Reshaping a minibinder for a YceI family protein

An isoleucine in one loop of the target meets two of the binder's helices at once. It belongs to a largely nonpolar patch of strands and loops on a YceI family protein from the Terrabacteria group, and the binder is a helical protein of 64 residues.

Target sequence: MSVEGIWDLSISTPIGRIKAVIDLRREGGVLTGLAHGAGEEVPLGDVVLDSDRLTWHQAITKPLRLNLAFDVTVEGDTMKGTSKAGRLPASKVTGERRAVRAAAER

Starting binder: SERELVRELEELIRRVESGEISIHDPRVRARLKSVLRRIFQVAESLQIALMANYFYLYLEELEQ

Every structure and effect on binding described here comes from computation, not from experiment. The binder's third helix supplies most of the contacts, while its second reaches that isoleucine, the target's I15. All mutations are in the binder, and each variant is compared with the parent sequence, the best design up to that point.

The first variant is M51->D + N53->T + Y54->T. M51 rests on the target's I60 and P63, and N53 on its T13 and I18. Y54 lies against the target's L68 and S83 to A85, hydrogen bonding to S83 and S91. Do these mutations do anything to binding? Yes, they are predicted to weaken it greatly, leaving no reliable placement for the binder. Losing the tyrosine and putting a charge against nonpolar residues are both plausible causes.

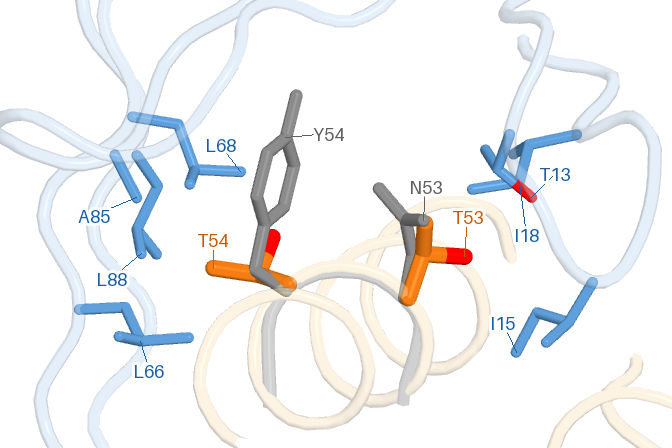
Y54->T and N53->T laid onto the parent's pose near the target's T13, I18 and L68, with old side chains gray, new ones orange and target residues blue. Dashes in these pictures mark polar contacts in a single prediction; the description keeps to bonds found in a majority of the models.

R37->K + E44->D + Y54->R changes the same tyrosine, along with R37, which touches the target's I15, and E44, whose backbone hydrogen bonds to the target's A38. Does this give better affinity than the parent sequence has? No, predicted affinity is far poorer, and the binding pose is uncertain. The first two swaps are conservative, so suspicion falls on exchanging an aromatic ring for a flexible, charged chain.

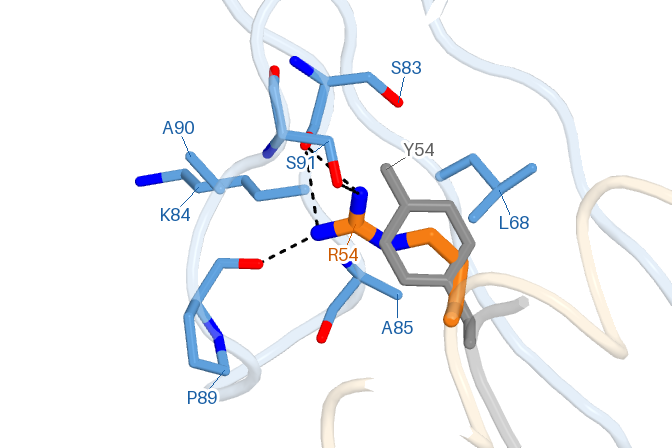
Y54->R near the target's L68, S83 and S91.

In F40->E + F55->H + E61->R, the outgoing F40 covers the target's I15, G16 and I18, F55 meets its L64, and E61 meets its L88 and P89. How does this alter recognition of the target? Modelled recognition worsens, and no dependable pose emerges. Glutamate seems a poor match for two isoleucines, though any of the three mutations could contribute.

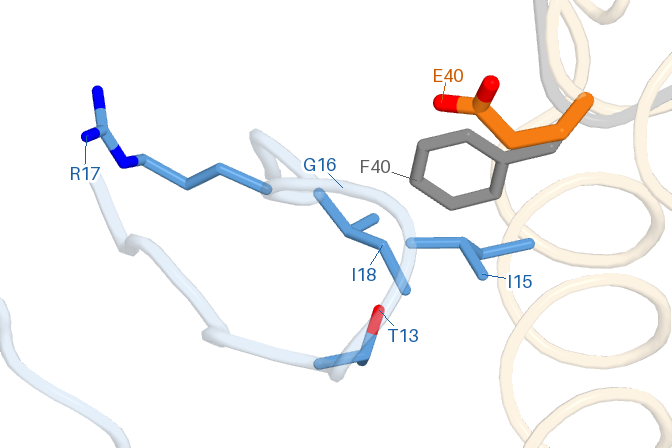
F40->E near the target's I15, G16 and I18.

F55->Y adds a hydroxyl to the ring beside the target's L64. Does it help, hurt or make no difference? It is predicted to be about neutral, so the parent sequence stays. Tyrosine still meets L64, although the binder's M51 loses touch with the target's I60. The shared ring probably does the same job in both.

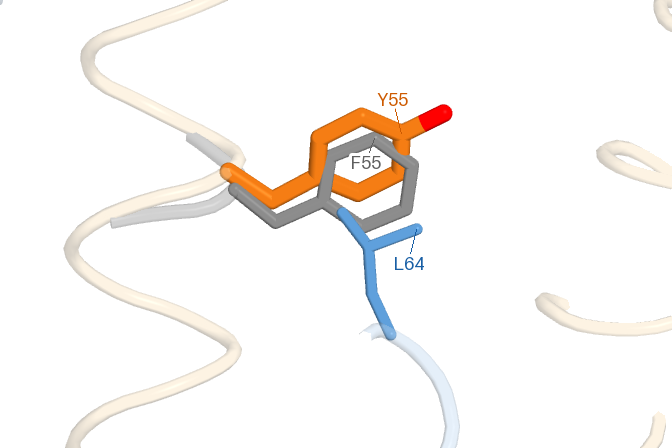
F55->Y beside the target's L64.

L46->P replaces a leucine that begins the third helix and leans on the target's A20. Does binding drop? No, predicted binding climbs sharply, and this becomes the parent sequence. Proline touches the target's A20 and G37, and the binder's Q47 gains a hydrogen bond to the target's Q58, though Y54 packs less against the target's S83. Proline suits a helix's first turn, and its compact ring may fit closely against these small residues.

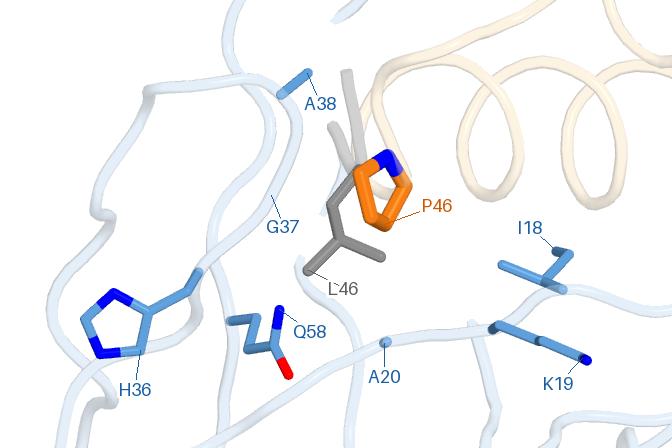
L46->P near the target's A20, G37 and Q58.

E61->F puts a ring where glutamate touches the target's L88. Does that do anything to binding? Yes, the prediction is weaker binding. Phenylalanine touches the same leucine and finds no new partner, so the contacts do not explain the loss.

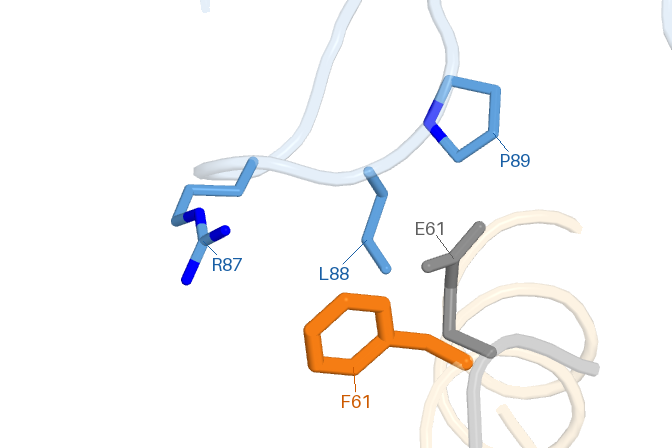
E61->F near the target's R87, L88 and P89.

P46->V + Y54->R + F55->L alters the proline on the target's A20 and G37, the tyrosine bonded to its S83 and S91, and the ring on its L64. Is affinity better than the parent's? No, it is computed to be much poorer, with no convincing pose. Arginine again stands in for the tyrosine, but giving up the proline may be costly too.

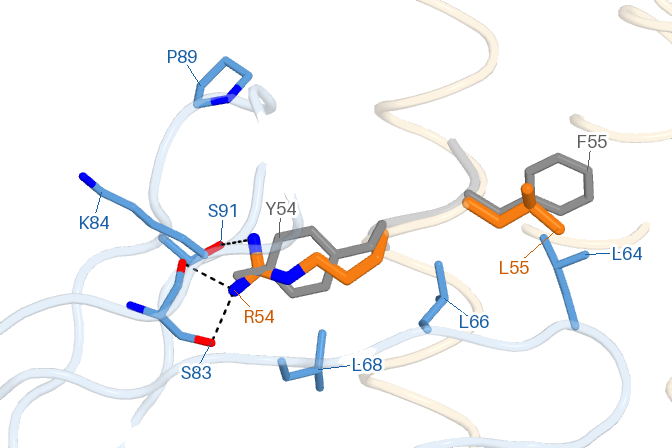
Y54->R and F55->L near the target's L64, L68, S83 and S91.

E44->L + S45->W + A49->I enlarges an alanine facing the target's I18 and changes two loop residues: E44 grazes the target's A38, and S45 its A38 and E40. What happens to recognition? It worsens greatly in the model. Tryptophan reaches the target's G37, A38 and E40, L44 still only brushes A38, and I49 keeps the I18 contact, but the binder's I13 leaves the target's L64. The added bulk may keep the helices from seating properly.

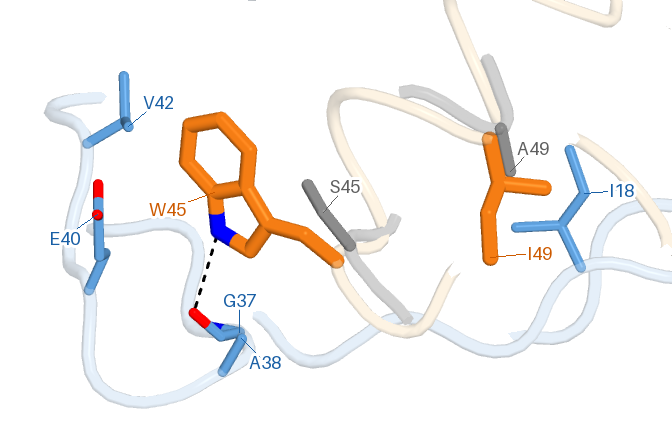
S45->W and A49->I near the target's I18, G37, A38 and E40.

F55->D + Y56->Q + L57->S replaces residues that, in the starting design, meet the target's L64, I15 and P14 respectively. Is this helpful, harmful or neutral? It is predicted to hurt badly, and the binder cannot be placed with confidence. Three polar side chains probably leave too little to cover these nonpolar loops.

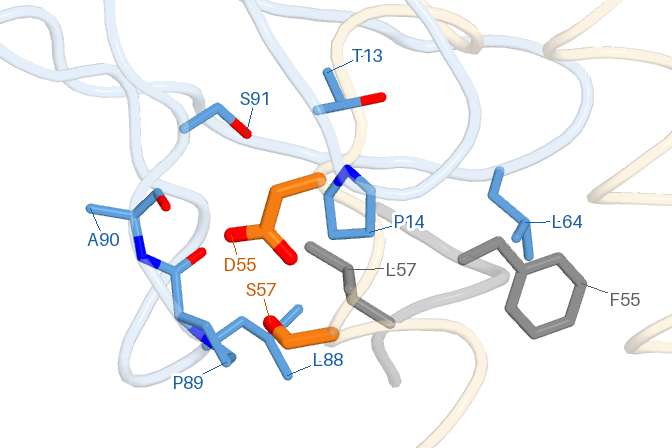
F55->D and L57->S laid onto the parent's pose near the target's P14, L64 and L88.

F40->L + Y58->M + E61->K changes the ring over the target's I15, G16 and I18, and two residues on its L88. Does binding fall? No, it is expected to rise, and all three mutations enter the parent sequence. Each new residue keeps those partners, and the binder's R37 regains contact with the target's I15. Leucine and methionine preserve nonpolar character and may fit more easily, but the credit cannot be divided.

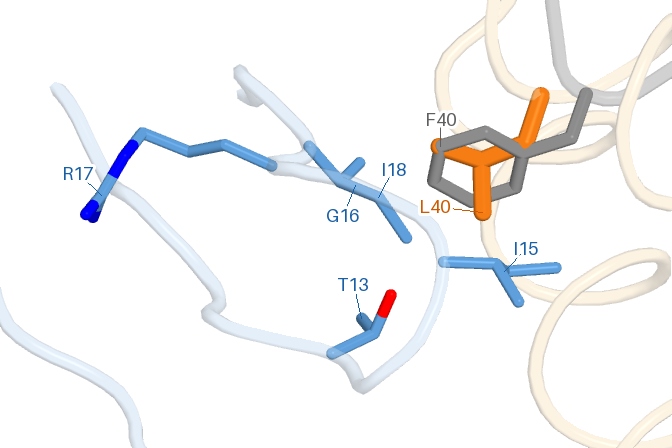
F40->L near the target's I15, G16 and I18.

L40->M + A49->I + Y54->L concerns two residues on the target's I18, plus the tyrosine that spans its L68 to L88 and bonds to its serines. Does binding respond at all? Yes, it is predicted to weaken severely, with no settled pose. Leucine cannot supply the tyrosine's hydrogen bonds, and isoleucine may crowd position 49.

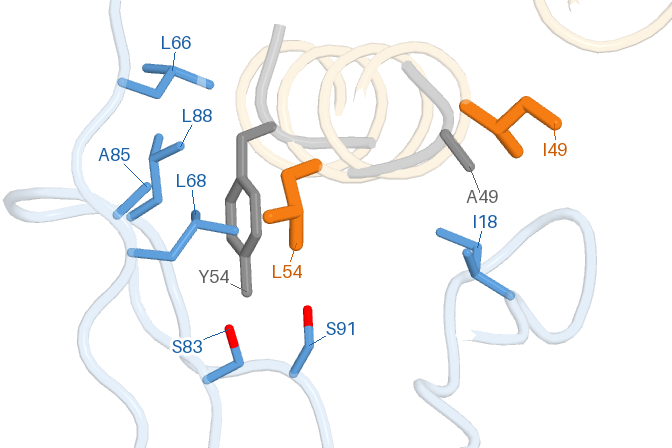
Y54->L and A49->I near the target's I18, L68, S83 and S91.

In M51->F + Y56->H + L57->A, the methionine touches the target's I60 and P63, the tyrosine its I15, and the leucine its P14. Does affinity exceed the parent's? Yes, predicted affinity is better, and all three are carried forward. F51 adds the target's L64 to its partners, H56 stays on I15, and A57 merely skims the target's L88. The binder's L9 loses the target's P63. Broader coverage by the new ring is a possible reason, though it is not tested alone.

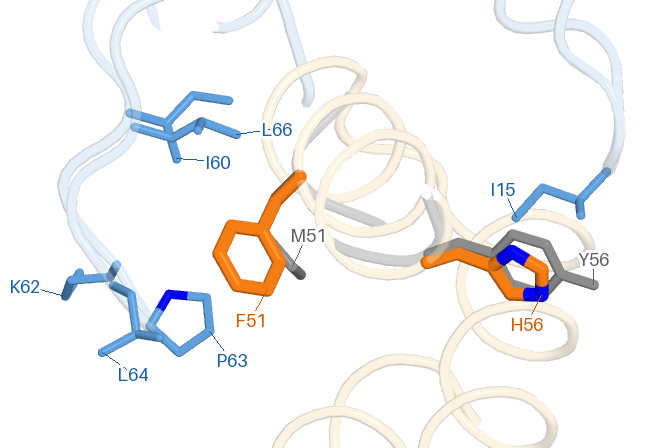
M51->F and Y56->H near the target's I15, I60, P63 and L64.

A49->L enlarges only the alanine facing the target's I18. How does recognition change? It is computed to get much worse. Leucine still touches I18, and the binder's L9 regains the target's P63, but the binder's R37 and L40 lose the target's I15 and G16 respectively. A larger side chain here seems to push the second helix off that loop, which would also fit both isoleucine variants.

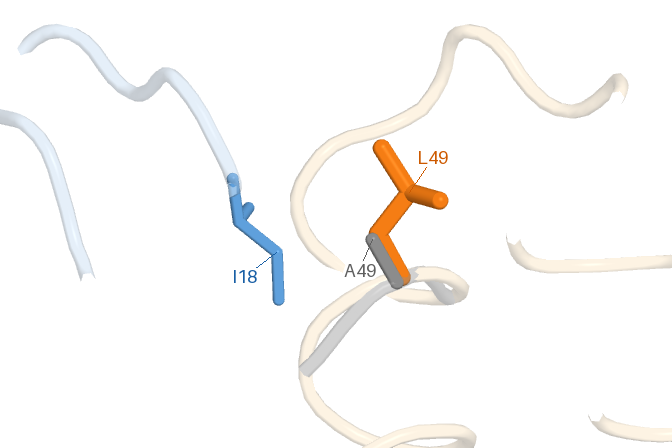
A49->L beside the target's I18.

F51->L + N53->R + A57->I changes the ring on the target's I60, P63 and L64, an asparagine that touches its T13 and now bonds to its S91, and the alanine near its L88. Help, harm or neither? The prediction is serious harm, without a trustworthy pose. Arginine may be too long for the asparagine's place, and leucine may cover less than the ring.

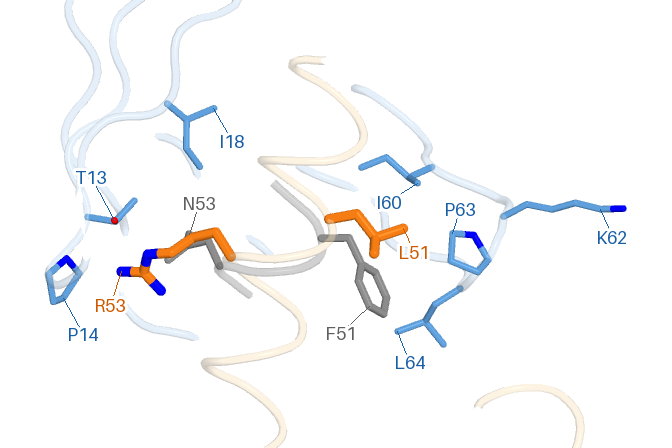
N53->R and F51->L near the target's T13, I18, I60 and P63.

In R37->Y + L50->W + K61->Y, R37 lies on the target's I15, L50 sits among its I11, I18 and L68, and K61 is near the like charge of its R87. Does binding drop? Yes, steeply in the prediction, and the pose is left in doubt. Tryptophan may overfill the leucine's space, outweighing any relief from removing the repulsion.

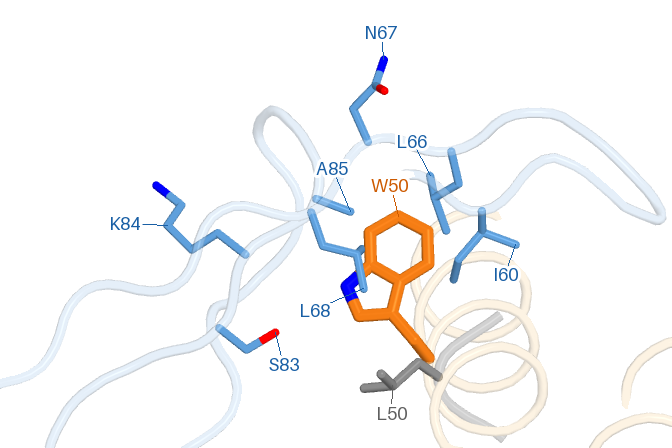
L50->W laid onto the parent's pose near the target's I60, L66 and L68.

L36->G + R37->I + F51->M alters two neighbours at the target's I15, which L36 only brushes, and the ring on its I60, P63 and L64. Is binding affected? Yes, modelled binding weakens. G36 makes no lasting contact, I37 and M51 keep the old partners, and the binder's A57 settles onto the target's L88. The contacts explain little, though glycine may destabilise the second helix.

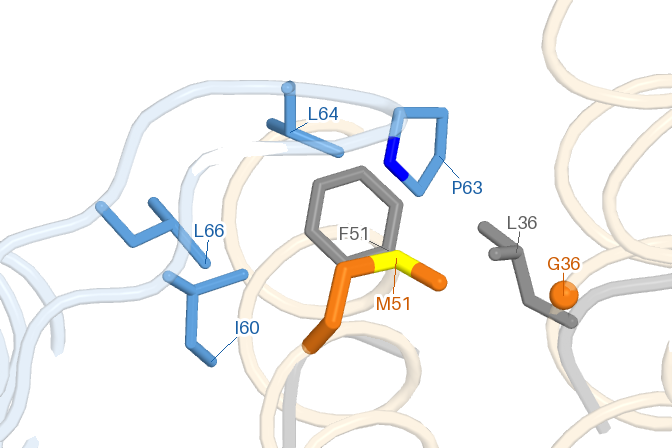
F51->M and L36->G, with the target's I60, P63, L64 and L66.

F51->M + A57->K + K61->M changes that ring, the alanine skimming the target's L88, and the lysine near its R87. Is affinity any better than the parent's? No, it is predicted to be poorer. K57 hydrogen bonds to the backbone of the target's P89 and M61 meets its L88, but M51 misses its L64. Both returns to methionine fare worse, which suggests, without proving, a preference for phenylalanine.

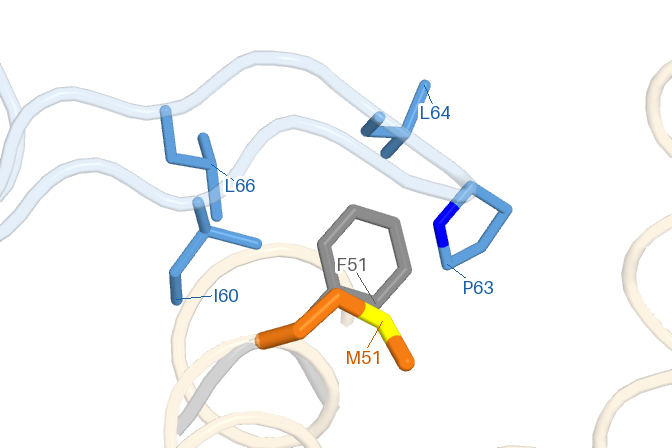
F51->M near the target's I60, P63 and L64.

In R37->T + Q41->H + L50->I, R37 touches the target's I15, Q41 bonds to that residue's backbone, and L50 meets the target's I11, I18 and L68. How is recognition altered? It worsens in the model. T37 hardly reaches I15, H41 keeps the bond, and I50 adds the target's I60. The binder's Q47 also moves against I60, giving up hydrogen bonds to the target's Q58 and A59. Extra packing apparently fails to repay these losses.

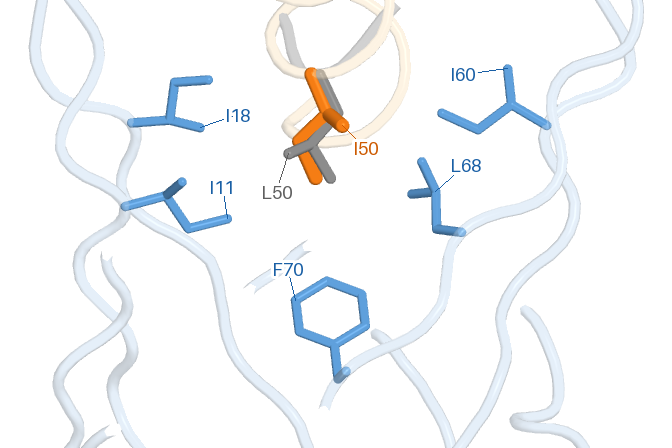
L50->I among the target's I11, I18, I60, L68 and F70.

E44->K + P46->S + N53->K replaces the glutamate grazing the target's A38, the proline on its A20 and G37, and the asparagine at its T13 and S91. Does this help, hurt or do nothing? It is predicted to hurt greatly, with no clear pose. Losing the proline and forcing a long, charged chain into position 53 are both reasonable suspects.

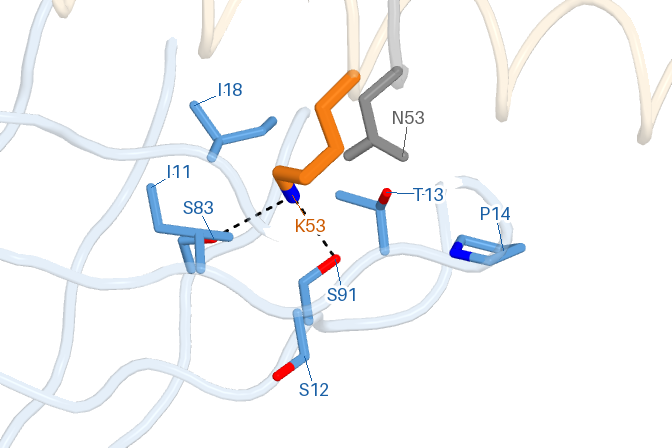
N53->K near the target's T13, I18 and S91.

The best design overall carries F40->L + L46->P + M51->F + Y56->H + L57->A + Y58->M + E61->K. It is predicted to bind far better than the start, with a confidently modelled interface.

Final binder: SERELVRELEELIRRVESGEISIHDPRVRARLKSVLRRILQVAESPQIALFANYFHAMLEKLEQ

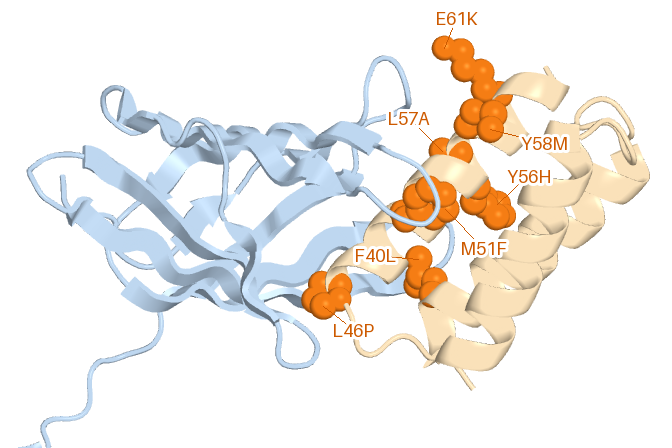
The final complex, with the target pale blue, the binder pale orange and side chains that differ from the start as orange spheres.

What does this target want from a binder? The predictions favor a closely fitted, mostly nonpolar third helix. The clearest single-mutation lessons are proline at binder position 46, against the target's A20 and G37, and a small residue at 49, against its I18. Tyrosine at 54 appears central, combining broad packing with hydrogen bonds to the target's S83 and S91. Every variant replacing it fares far worse, though always alongside other mutations.

With less certainty, the predictions favor leucine at binder positions 40 and 50, phenylalanine at 51, either phenylalanine or tyrosine at 55, and methionine at 58 over the target's L88. The binder's Q41, Q47 and N53 supply hydrogen bonds, while its R37 and H56 flank the target's I15. The predictions argue against bulk at 49 or 50, long positive side chains at 53, phenylalanine at 61, and acidic residues at 40, 51 or 55, where they would face nonpolar surface.